# A Minibinder for the XRCC1_N Domain-Containing Protein of Schistosoma, Variant by Variant

The target is the XRCC1_N domain-containing protein from Schistosoma, and the binder is a 63-residue minibinder.

Target sequence: MPHKLPFRVVYVSSQDEHFPATELNHHHPGTKGWISTRFCSYPQQLILSLEAKASFRKIQLLCHQYLIASKIEFFVGDTPDDEMEHFKNARYTRLGYVALSDNQATEYKARELKSVHIDASGSYIQLFLYKNHPNNLNLYSQVGIVAINLIGDFIDKNGQSDSDDSPVGLFRYVILF

Starting binder sequence: MRRRVRVEKPGVEVIRGDGGPLFVETFRIIPEDDDDDDLAPILEAFDRMAGEDPDYEAFLRRR

Computed backbone of the complex, before any changes:
């Protein structure tokens, strides 16, 4: 049965000092999300790492009120067997993209949730965030994401997806080094 | 339990992806008060929505 998959950000193209990409690793009541640097270049990029290969069923994005990318492209990454496991060694396959609304219709009060249904396997999720929607609140041409959920199952070494009783919950507890 | 947000579903779309169609559901999570610094009720609603796929299930049944 598909469930939330723990992950951590292993690469970000830029981040505001008060809104680092590590905000996306685990959200809690005090979470504020990730925001790019002011006047960043585009596209912005994030790479999410899972502890093991996973079968992904859904990606969910909680969007910012007004620091909104015009679109987001999604890639799944997996490292070839003859290479050291690392996000720089992975081969990325494009899944598609979504266009994000500018949120003007809600007077920037809502956070939009995009729930993207996919069918892919790998150890990494790569996002490219494209130029922000213009508006009078986004003074510094930034983009951000409040939170991310990845939904699926970890794959064991026999190529089968894990059940809910899988020991894959290691990201639920912070282990310092 | 009293919710502090309203959830609207403005629509669904099917996007042509590189490995086949992508089904996308969009929701708006709208806070009931004006406290923009308190994301806790919004994040609670976000996690509640993680298991909710009513239109996707209907889409799959039409096949």
């Amino acid at each position: 049965m598909p469930h939330k998959l723990p992950f951590r950000v292993v690469y970000v193209s830029s981040q505001d000092e008060h809104f680092p990409a590590t905000e996306l690793n685990h959200h809690h009541p005090g979470t504020k999300g990730w925001i790019s640097t002011r006047f960043c270049s585009y596209p912005q990029q994030l790479i999410l790492s899972l502890e093991a290969k996973a079968s992904f069923r859904k990606i969910q994005l909680l969007c910012h009120q007004y620091l909104i990318a015009s679109k987001i492209e999604f890639f799944v990454g997996d490292t070839p067997d003859d290479e050291m496991e690392h996000f720089k060694n992975a081969r990325y396959t494009r899944l598609g993209y979504v266009a994000l609304s500018d949120n003007q219709a809600t007077e920037y009060k809502a956070r939009e949730l995009k729930s993207v249904h996919i069918d892919a396997s790998g150890s990494y999720i790569q996002l490219f965030l494209y130029k922000n929607h213009p508006n009078n609140l986004n003074l510094y041409s930034q983009v951000g994401i409040v939170a991310i959920n990845l939904i699926g199952d970890f794959i064991d070494k026999n190529g089968q997806s894990d059940s809910d009783d899988s020991p894959v919950g290691l990201f639920r507890y912070v282990i310092l080094f | 339990m009293r919710r502090r947000v309203r959830v609207e579903k403005p629509g669904v779309e099917v996007i042509r992806g590189d490995g086949g169609p992508l089904f996308v559901e969009t929701f708006r999570i709208i806070p009931e008060d004006d406290d923009d610094d308190d994301l806790a009720p919004i994040l609670e609603a976000f996690d509640r929505m993680a298991g909710e796929d009513p239109d996707y299930e209907a889409f799959l049944r039409r096949r």

All structures and effects described here are computed from models of the interface; none has been measured in an experiment.

## 1. E25R/F46I

Problem: The starting design is the first template. E25 lies on binder strand 3 and F46 on helix 1. What happens when E25 becomes arginine and F46 becomes isoleucine?

Solution: The variant is less likely to bind, by the model, so the template stays as it is. F46 lies against target residues H27, Q60, L61, L62, L113, A147, I148 and N149; I46 keeps only L62 and L113. R25 retains the backbone pairing with target S115 but loses E25's hydrogen bond to H117. The smaller side chain at 46 probably leaves much of this surface uncovered, though the two mutations are not separated.

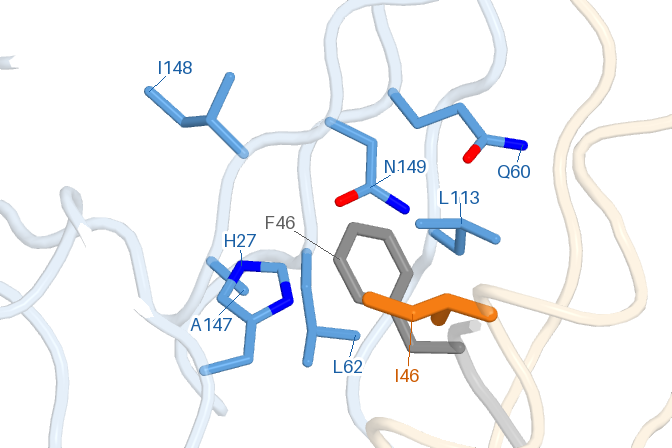
Close-up of F46I with target residues H27, Q60, L62, L113, A147, I148 and N149; the old side chain is gray, the new one orange and the target blue. Throughout, dashed lines are the polar contacts of just the one model drawn; the text goes by what most predictions agree on, which may be fewer bonds.

## 2. E25I/F46M

Problem: The same two positions change again in the starting design, this time to isoleucine at 25 and methionine at 46. Does a different pair of side chains alter the result?

Solution: The modelled interface improves, and both mutations carry forward into the template. M46 is long and flexible enough to keep Q60, L62, L113, A147, I148 and N149, and its backbone gains a hydrogen bond to Q60. I25 keeps the backbone pairing with S115 while giving up the hydrogen bond to H117, so that bond does not seem essential. How much each mutation contributes is unknown.

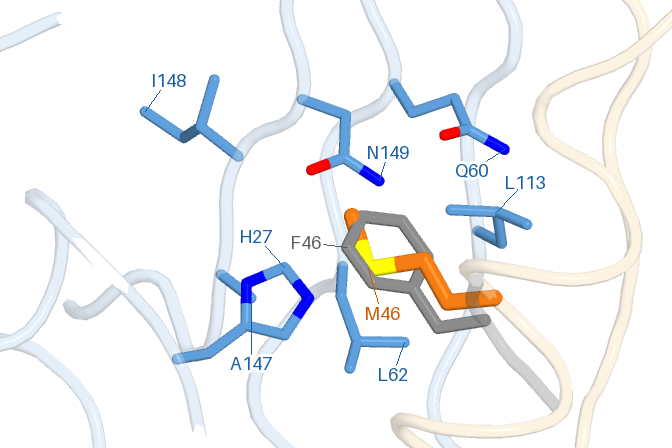
Close-up of F46M with target residues H27, Q60, L62, L113, A147, I148 and N149.

## 3. A40M/Y56N

Problem: The template now carries I25 and M46. A40 is on helix 1 and Y56 on helix 2. What do methionine at 40 and asparagine at 56 do?

Solution: This variant is expected to be a much weaker binder, and the template is kept. M40 holds A40's contact with target P29 and adds H28. N56, however, loses Y56's contact with H117, and several backbone hydrogen bonds from the end of helix 1 to Q60 and K58 vanish. A likely factor is the loss of the aromatic ring beside H117, but A40M could also contribute.

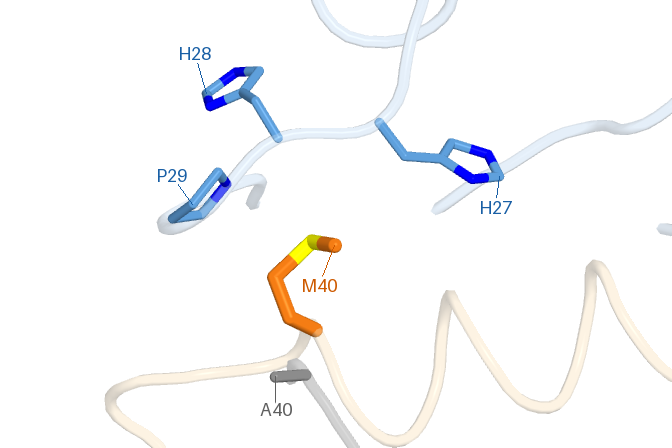
Close-up of A40M with target residues H27, H28 and P29.

## 4. I15L/I42Q

Problem: I15 sits on strand 2 and I42 on helix 1. What follows from leucine at 15 and glutamine at 42?

Solution: The pair is predicted to be harmful, and neither mutation is kept. L15 still touches target V98 but no longer Y97. At 42, isoleucine lies against L62 and R111; glutamine makes a hydrogen bond to R111 but loses L62. Polar glutamine is probably a poor match for greasy L62, although I15L may share the blame.

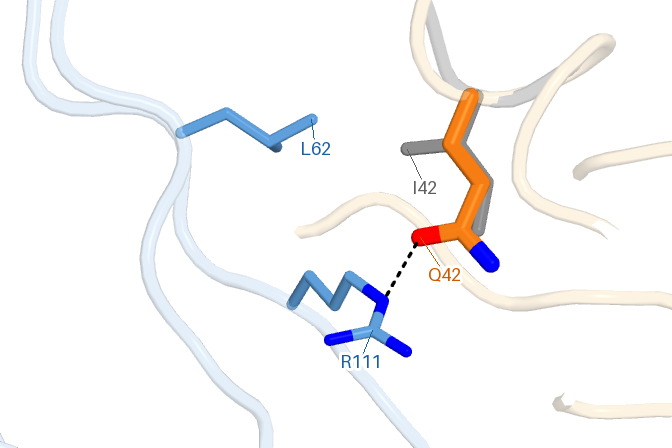
Close-up of I42Q with target residues L62 and R111.

## 5. L43V/D53N

Problem: L43 is on helix 1, and D53 is in the loop that follows it. How does the template respond to valine at 43 and asparagine at 53?

Solution: The modelled interface deteriorates sharply, so the template is unchanged. V43, a shorter side chain, keeps target H27 but loses T31. D53 forms a salt bridge with K58, hydrogen bonds to S115 and H117, and contact with H117; N53 holds none of these steadily. Removing the negative charge opposite K58 plausibly matters, but the two mutations arrive together.

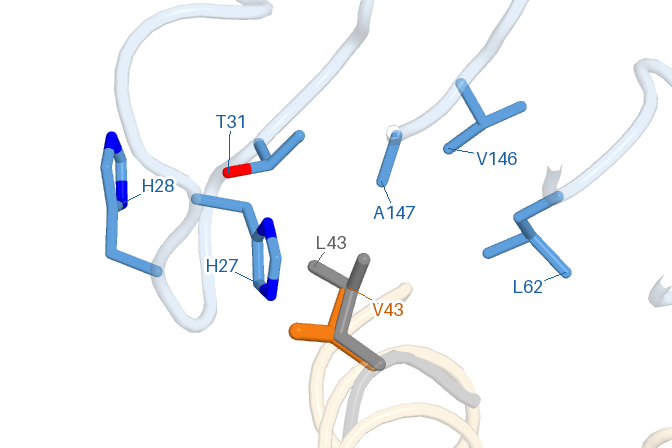
Close-up of L43V with target residues H27, H28, T31, L62, V146 and A147.

## 6. M49F/D53R

Problem: M49 is near the end of helix 1, with D53 in the loop beyond. What if 49 becomes phenylalanine and 53 becomes arginine?

Solution: The variant is expected to be a weaker binder, and the template stands. F49 keeps its contact with target L113 and its backbone hydrogen bond to K58, but the one to Q60 goes. R53 has no steady contact, and Y56 also lets go of H117. Arginine puts a positive charge where D53 had faced the positive K58, a likely source of trouble, though M49F is not cleared.

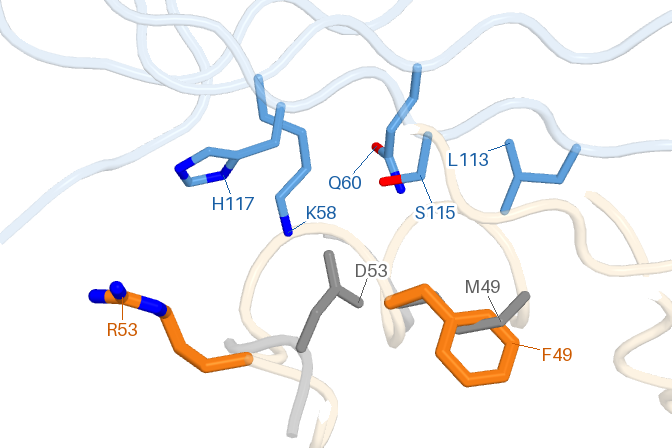
Close-up of M49F and D53R with target residues K58, Q60, L113, S115 and H117.

## 7. I29Y/D47Q

Problem: I29 belongs to strand 3 and D47 to helix 1. What is the effect of tyrosine at 29 and glutamine at 47?

Solution: Together they are expected to hurt, and the template is retained. Y29 preserves the backbone pairing with target R111 and the contact with L113. Q47 is different: D47's salt bridge with K4, its hydrogen bonds to H27 and N149, and its contact with H27 all disappear. Losing the charge that pairs with K4 is the more visible cause, but not a proven one.

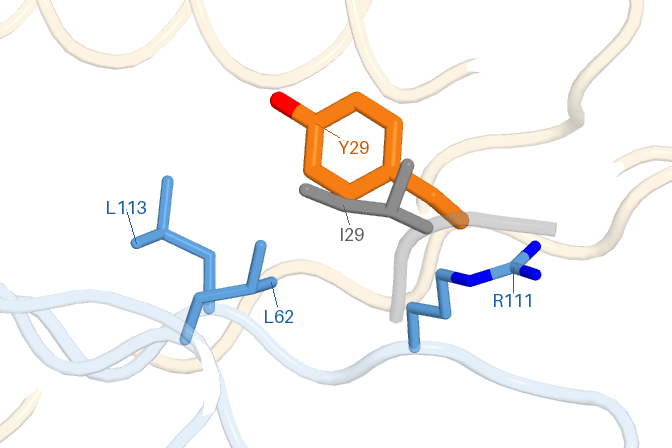
Close-up of I29Y with target residues L62, R111 and L113.

## 8. I25L/F27L

Problem: Both positions are on strand 3. Can leucine replace the template's isoleucine at 25 and its phenylalanine at 27?

Solution: By the model, this variant is far less likely to bind, and the template keeps both residues. Yet L25 still pairs with target S115 through the backbone, and L27 still pairs with L113 and touches it. Nearby, I29 loses L113 and I42 loses R111. Leucine lacks phenylalanine's aromatic ring, which may matter, but the contacts do not explain so large a drop.

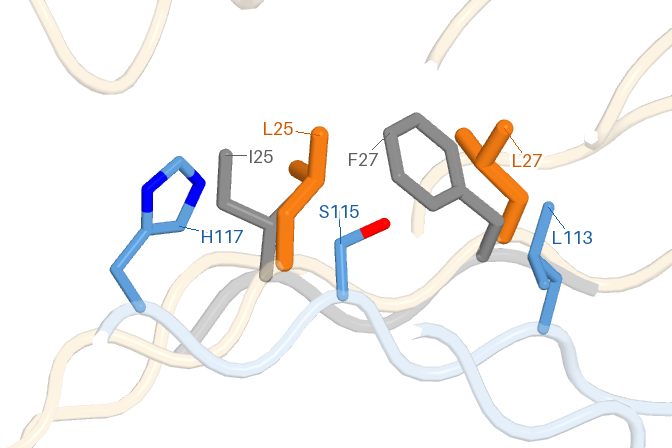
Close-up of F27L and I25L with target residues L113, S115 and H117.

## 9. G19R/I42V

Problem: G19 is in a loop before strand 3, and I42 is on helix 1. What do arginine at 19 and valine at 42 do?

Solution: The variant is expected to be a stronger binder, and both mutations join the template. G19 has no steady contact, whereas R19 reaches target T93. V42 gives up R111 but keeps L62, unlike the earlier glutamine, which did the reverse. A greasy side chain facing L62 seems to suit this position, though G19R may account for part or all of the gain.

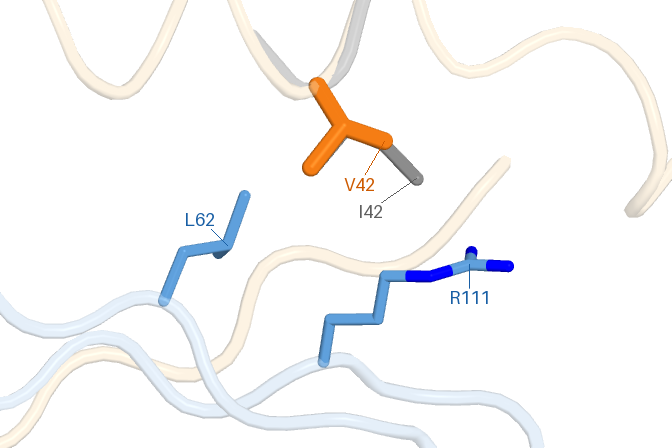
Close-up of I42V with target residues L62 and R111.

## 10. R28A/E44A

Problem: The template now carries R19, I25, V42 and M46. R28 is on strand 3 and E44 on helix 1. What if both become alanine?

Solution: The pair is predicted to be harmless, with no clear change either way, and the template is left as it is. R28 lies against target T106 and A110; A28 makes only faint contact with A110 and R111. E44 has no steady contact before or after. The long, charged side chain of R28 therefore appears to add little.

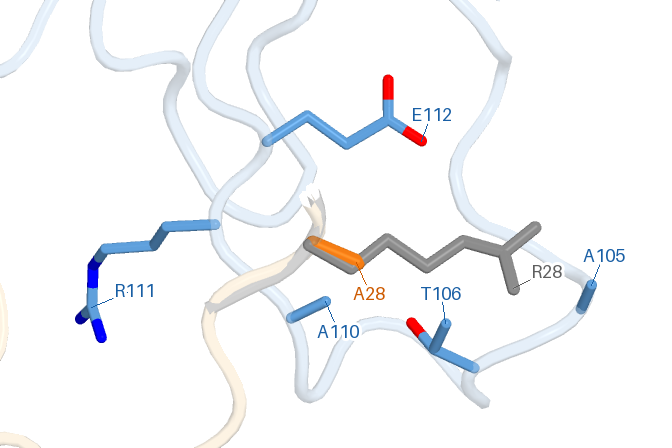
Close-up of R28A with target residues A105, T106, A110, R111 and E112.

## 11. E13D/D53N

Problem: E13 is on strand 2 and D53 in the loop after helix 1. What happens with aspartate at 13 and asparagine at 53?

Solution: The modelled interface deteriorates, and the template does not change. Position 13 has no steady target contact in either form. At 53, the salt bridge with K58 and the hydrogen bonds to S115 and H117 give way to a faint touch on K58. The lost charge is again the likelier cause, but smaller losses at R19, F23 and R28 accompany it.

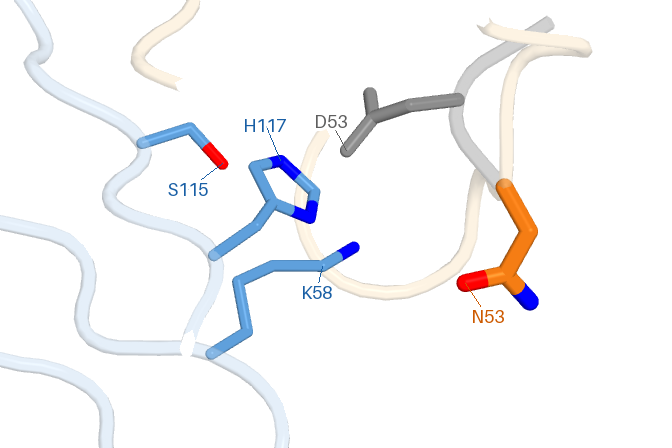
Close-up of D53N with target residues K58, S115 and H117.

## 12. D18N/F23E

Problem: D18 is in the loop before strand 3, and F23 is on that strand. How does the template take asparagine at 18 and glutamate at 23?

Solution: It is predicted to be very harmful, and both original residues stay. N18 still touches target R94 but loses the salt bridge, along with the backbone pairing to L95. E23 keeps its backbone pairing with H117 but not the side-chain contact. One mutation removes a useful charge and the other an aromatic surface; the model cannot say which costs more.

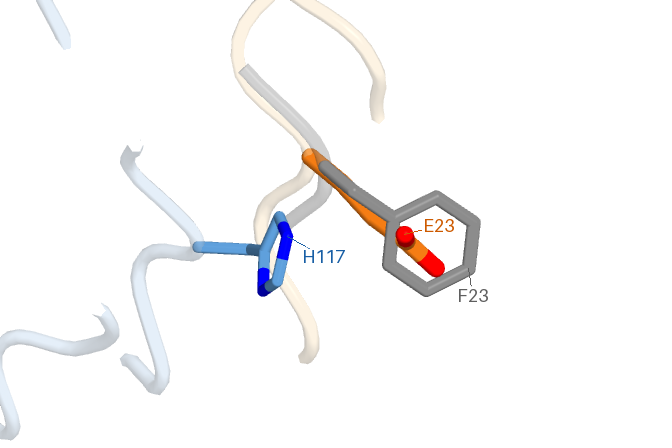
Close-up of F23E with target residue H117.

## 13. R2W/T26Y

Problem: R2 is in a loop near the binder's start, and T26 is on strand 3. What do tryptophan at 2 and tyrosine at 26 change?

Solution: The variant is less likely to bind, by the model, and the template remains. Residue 2 has no steady target contact in either form. Y26 still lies against E112 and K114 but loses T26's hydrogen bond to K114, while D53 loses its bond to S115. These losses may contribute, but they are modest, and the cause stays uncertain.

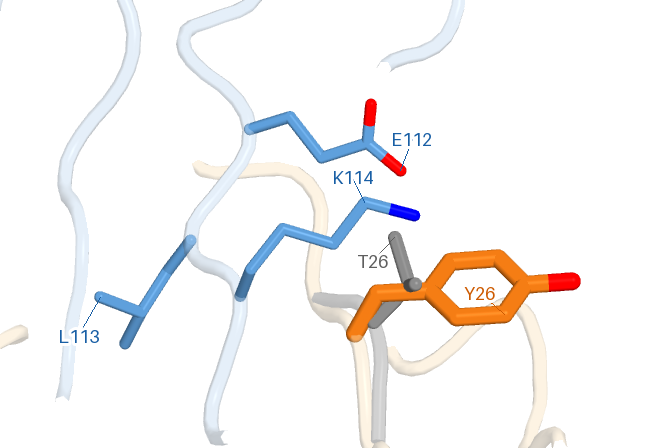
Close-up of T26Y with target residues E112, L113 and K114.

## 14. L43R/Y56L

Problem: L43 is on helix 1 and Y56 on helix 2. What if 43 becomes arginine and 56 becomes leucine?

Solution: This is expected to be a weaker binder, so the template is kept. R43 trades L43's contacts with target H27 and T31 for hydrogen bonds to T31 and to the backbone of V146. L56 only grazes H117, where Y56 made firm contact. The new polar bonds evidently do not make up for the variant's losses, which may include the aromatic ring at 56.

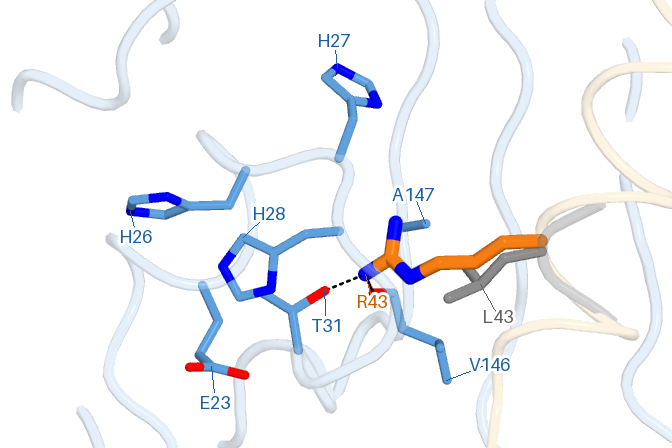
Close-up of L43R with target residues E23, H26, H27, H28, T31, V146 and A147.

## 15. I25L/Y56H

Problem: Position 25 on strand 3 becomes leucine, and Y56 on helix 2 becomes histidine. Does the template tolerate the pair?

Solution: The combination is expected to hurt, and the template holds. L25 keeps the backbone pairing with target S115. H56 loses contact with H117, even though histidine is itself aromatic; its ring is smaller than tyrosine's, which may be why. R19 and R28 also lose contacts with T93 and A110, so the result cannot be pinned on one mutation.

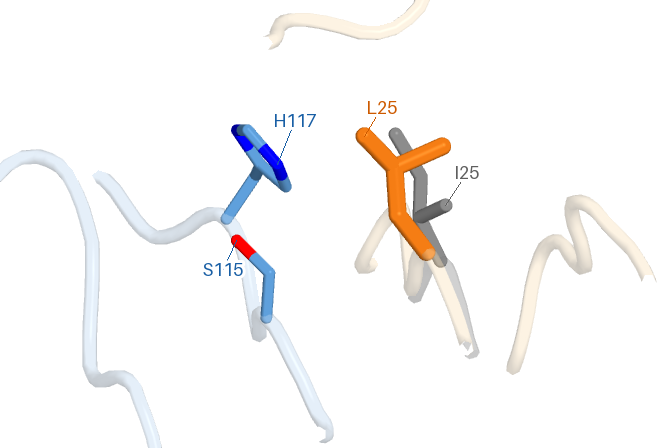
Close-up of I25L with target residues S115 and H117.

## 16. D36N/D53Q

Problem: D36 and D53 are both loop residues. What happens when they become asparagine and glutamine?

Solution: The modelled interface deteriorates, and both aspartates stay. N36 keeps the backbone hydrogen bond to target R111. Q53 merely brushes K58, without D53's salt bridge or its bonds to S115 and H117. Y56 gains a hydrogen bond to H117, but that is not enough. Uncharged glutamine probably cannot stand in for aspartate here, with D36N a lesser suspect.

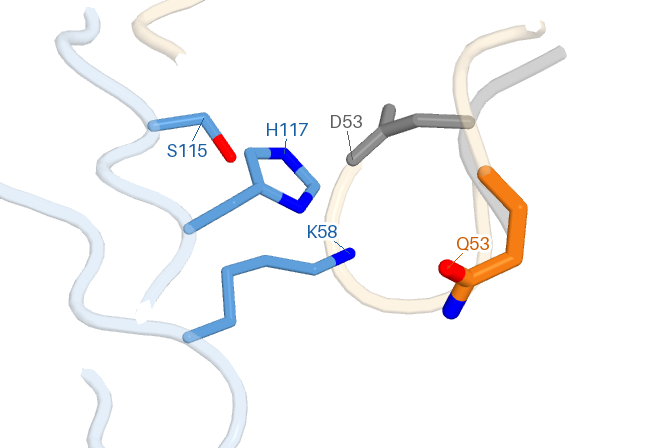
Close-up of D53Q with target residues K58, S115 and H117.

## 17. L22I/M46Y

Problem: L22 is on strand 3 and M46 on helix 1. What follows from isoleucine at 22 and tyrosine at 46?

Solution: The variant is expected to be a far weaker binder, and the template is unchanged. I22 has only faint contacts around G96 and V116, which L22 holds firmly. Y46 regains H27 and adds hydrogen bonds to N149, but loses Q60 and I148 from its packing surface. Because Y46 keeps so many contacts, they do not fully explain the large drop.

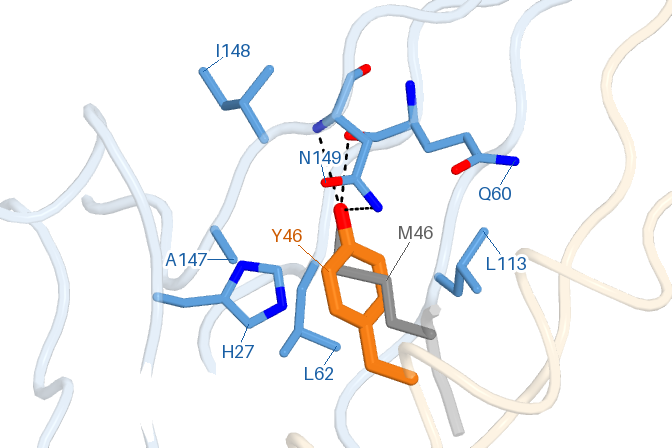
Close-up of M46Y with target residues H27, Q60, L62, L113, A147, I148 and N149.

## The overall best

The best design overall is the variant from problem 9. It carries G19R, E25I, I42V and F46M, and is predicted to bind better than the start.

Final binder sequence: MRRRVRVEKPGVEVIRGDRGPLFVITFRIIPEDDDDDDLAPVLEAMDRMAGEDPDYEAFLRRR

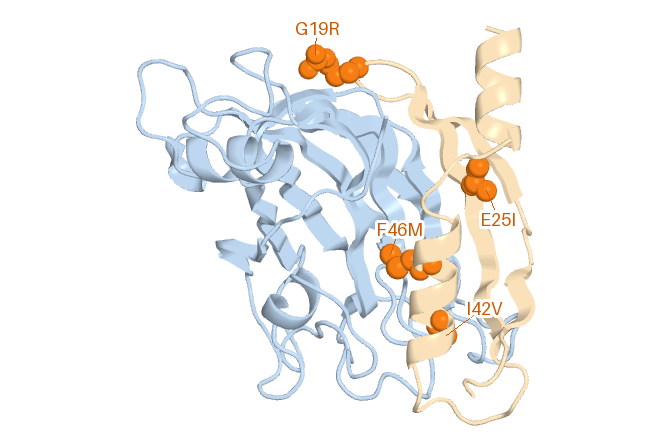
The whole final complex, with the target pale blue, the binder pale orange and the side chains that differ from the start shown as orange spheres.

## What this target wants from a binder

The predictions favor a greasy centre with acidic residues around it. At 46, a long, flexible methionine suits the surface around L62, L113 and I148; isoleucine and tyrosine both sit in weaker variants. At 42, a greasy side chain against L62 looks better than a polar one. At 43, leucine is preferred to valine or arginine, though each came with a second mutation.

Opposite the target's positive residues, keep aspartate. D53 faces K58, and asparagine, arginine and glutamine there all appear in weaker variants. D18 near R94 and D47 near K4 follow the same logic, on one paired trial each.

On strand 3, keep the backbone pairing and the aromatic residues F23 and F27. Isoleucine at 25 belongs to an improved variant, while arginine and leucine do not. Keep tyrosine at 56 beside H117, since asparagine, leucine and histidine all accompany losses. R28 looks free to change.

Avoid shrinking the central side chains, removing the acidic charges, or counting on a new hydrogen bond to repay lost greasy contact. Most mutations were tested in pairs, so these remain leanings of the model rather than settled rules.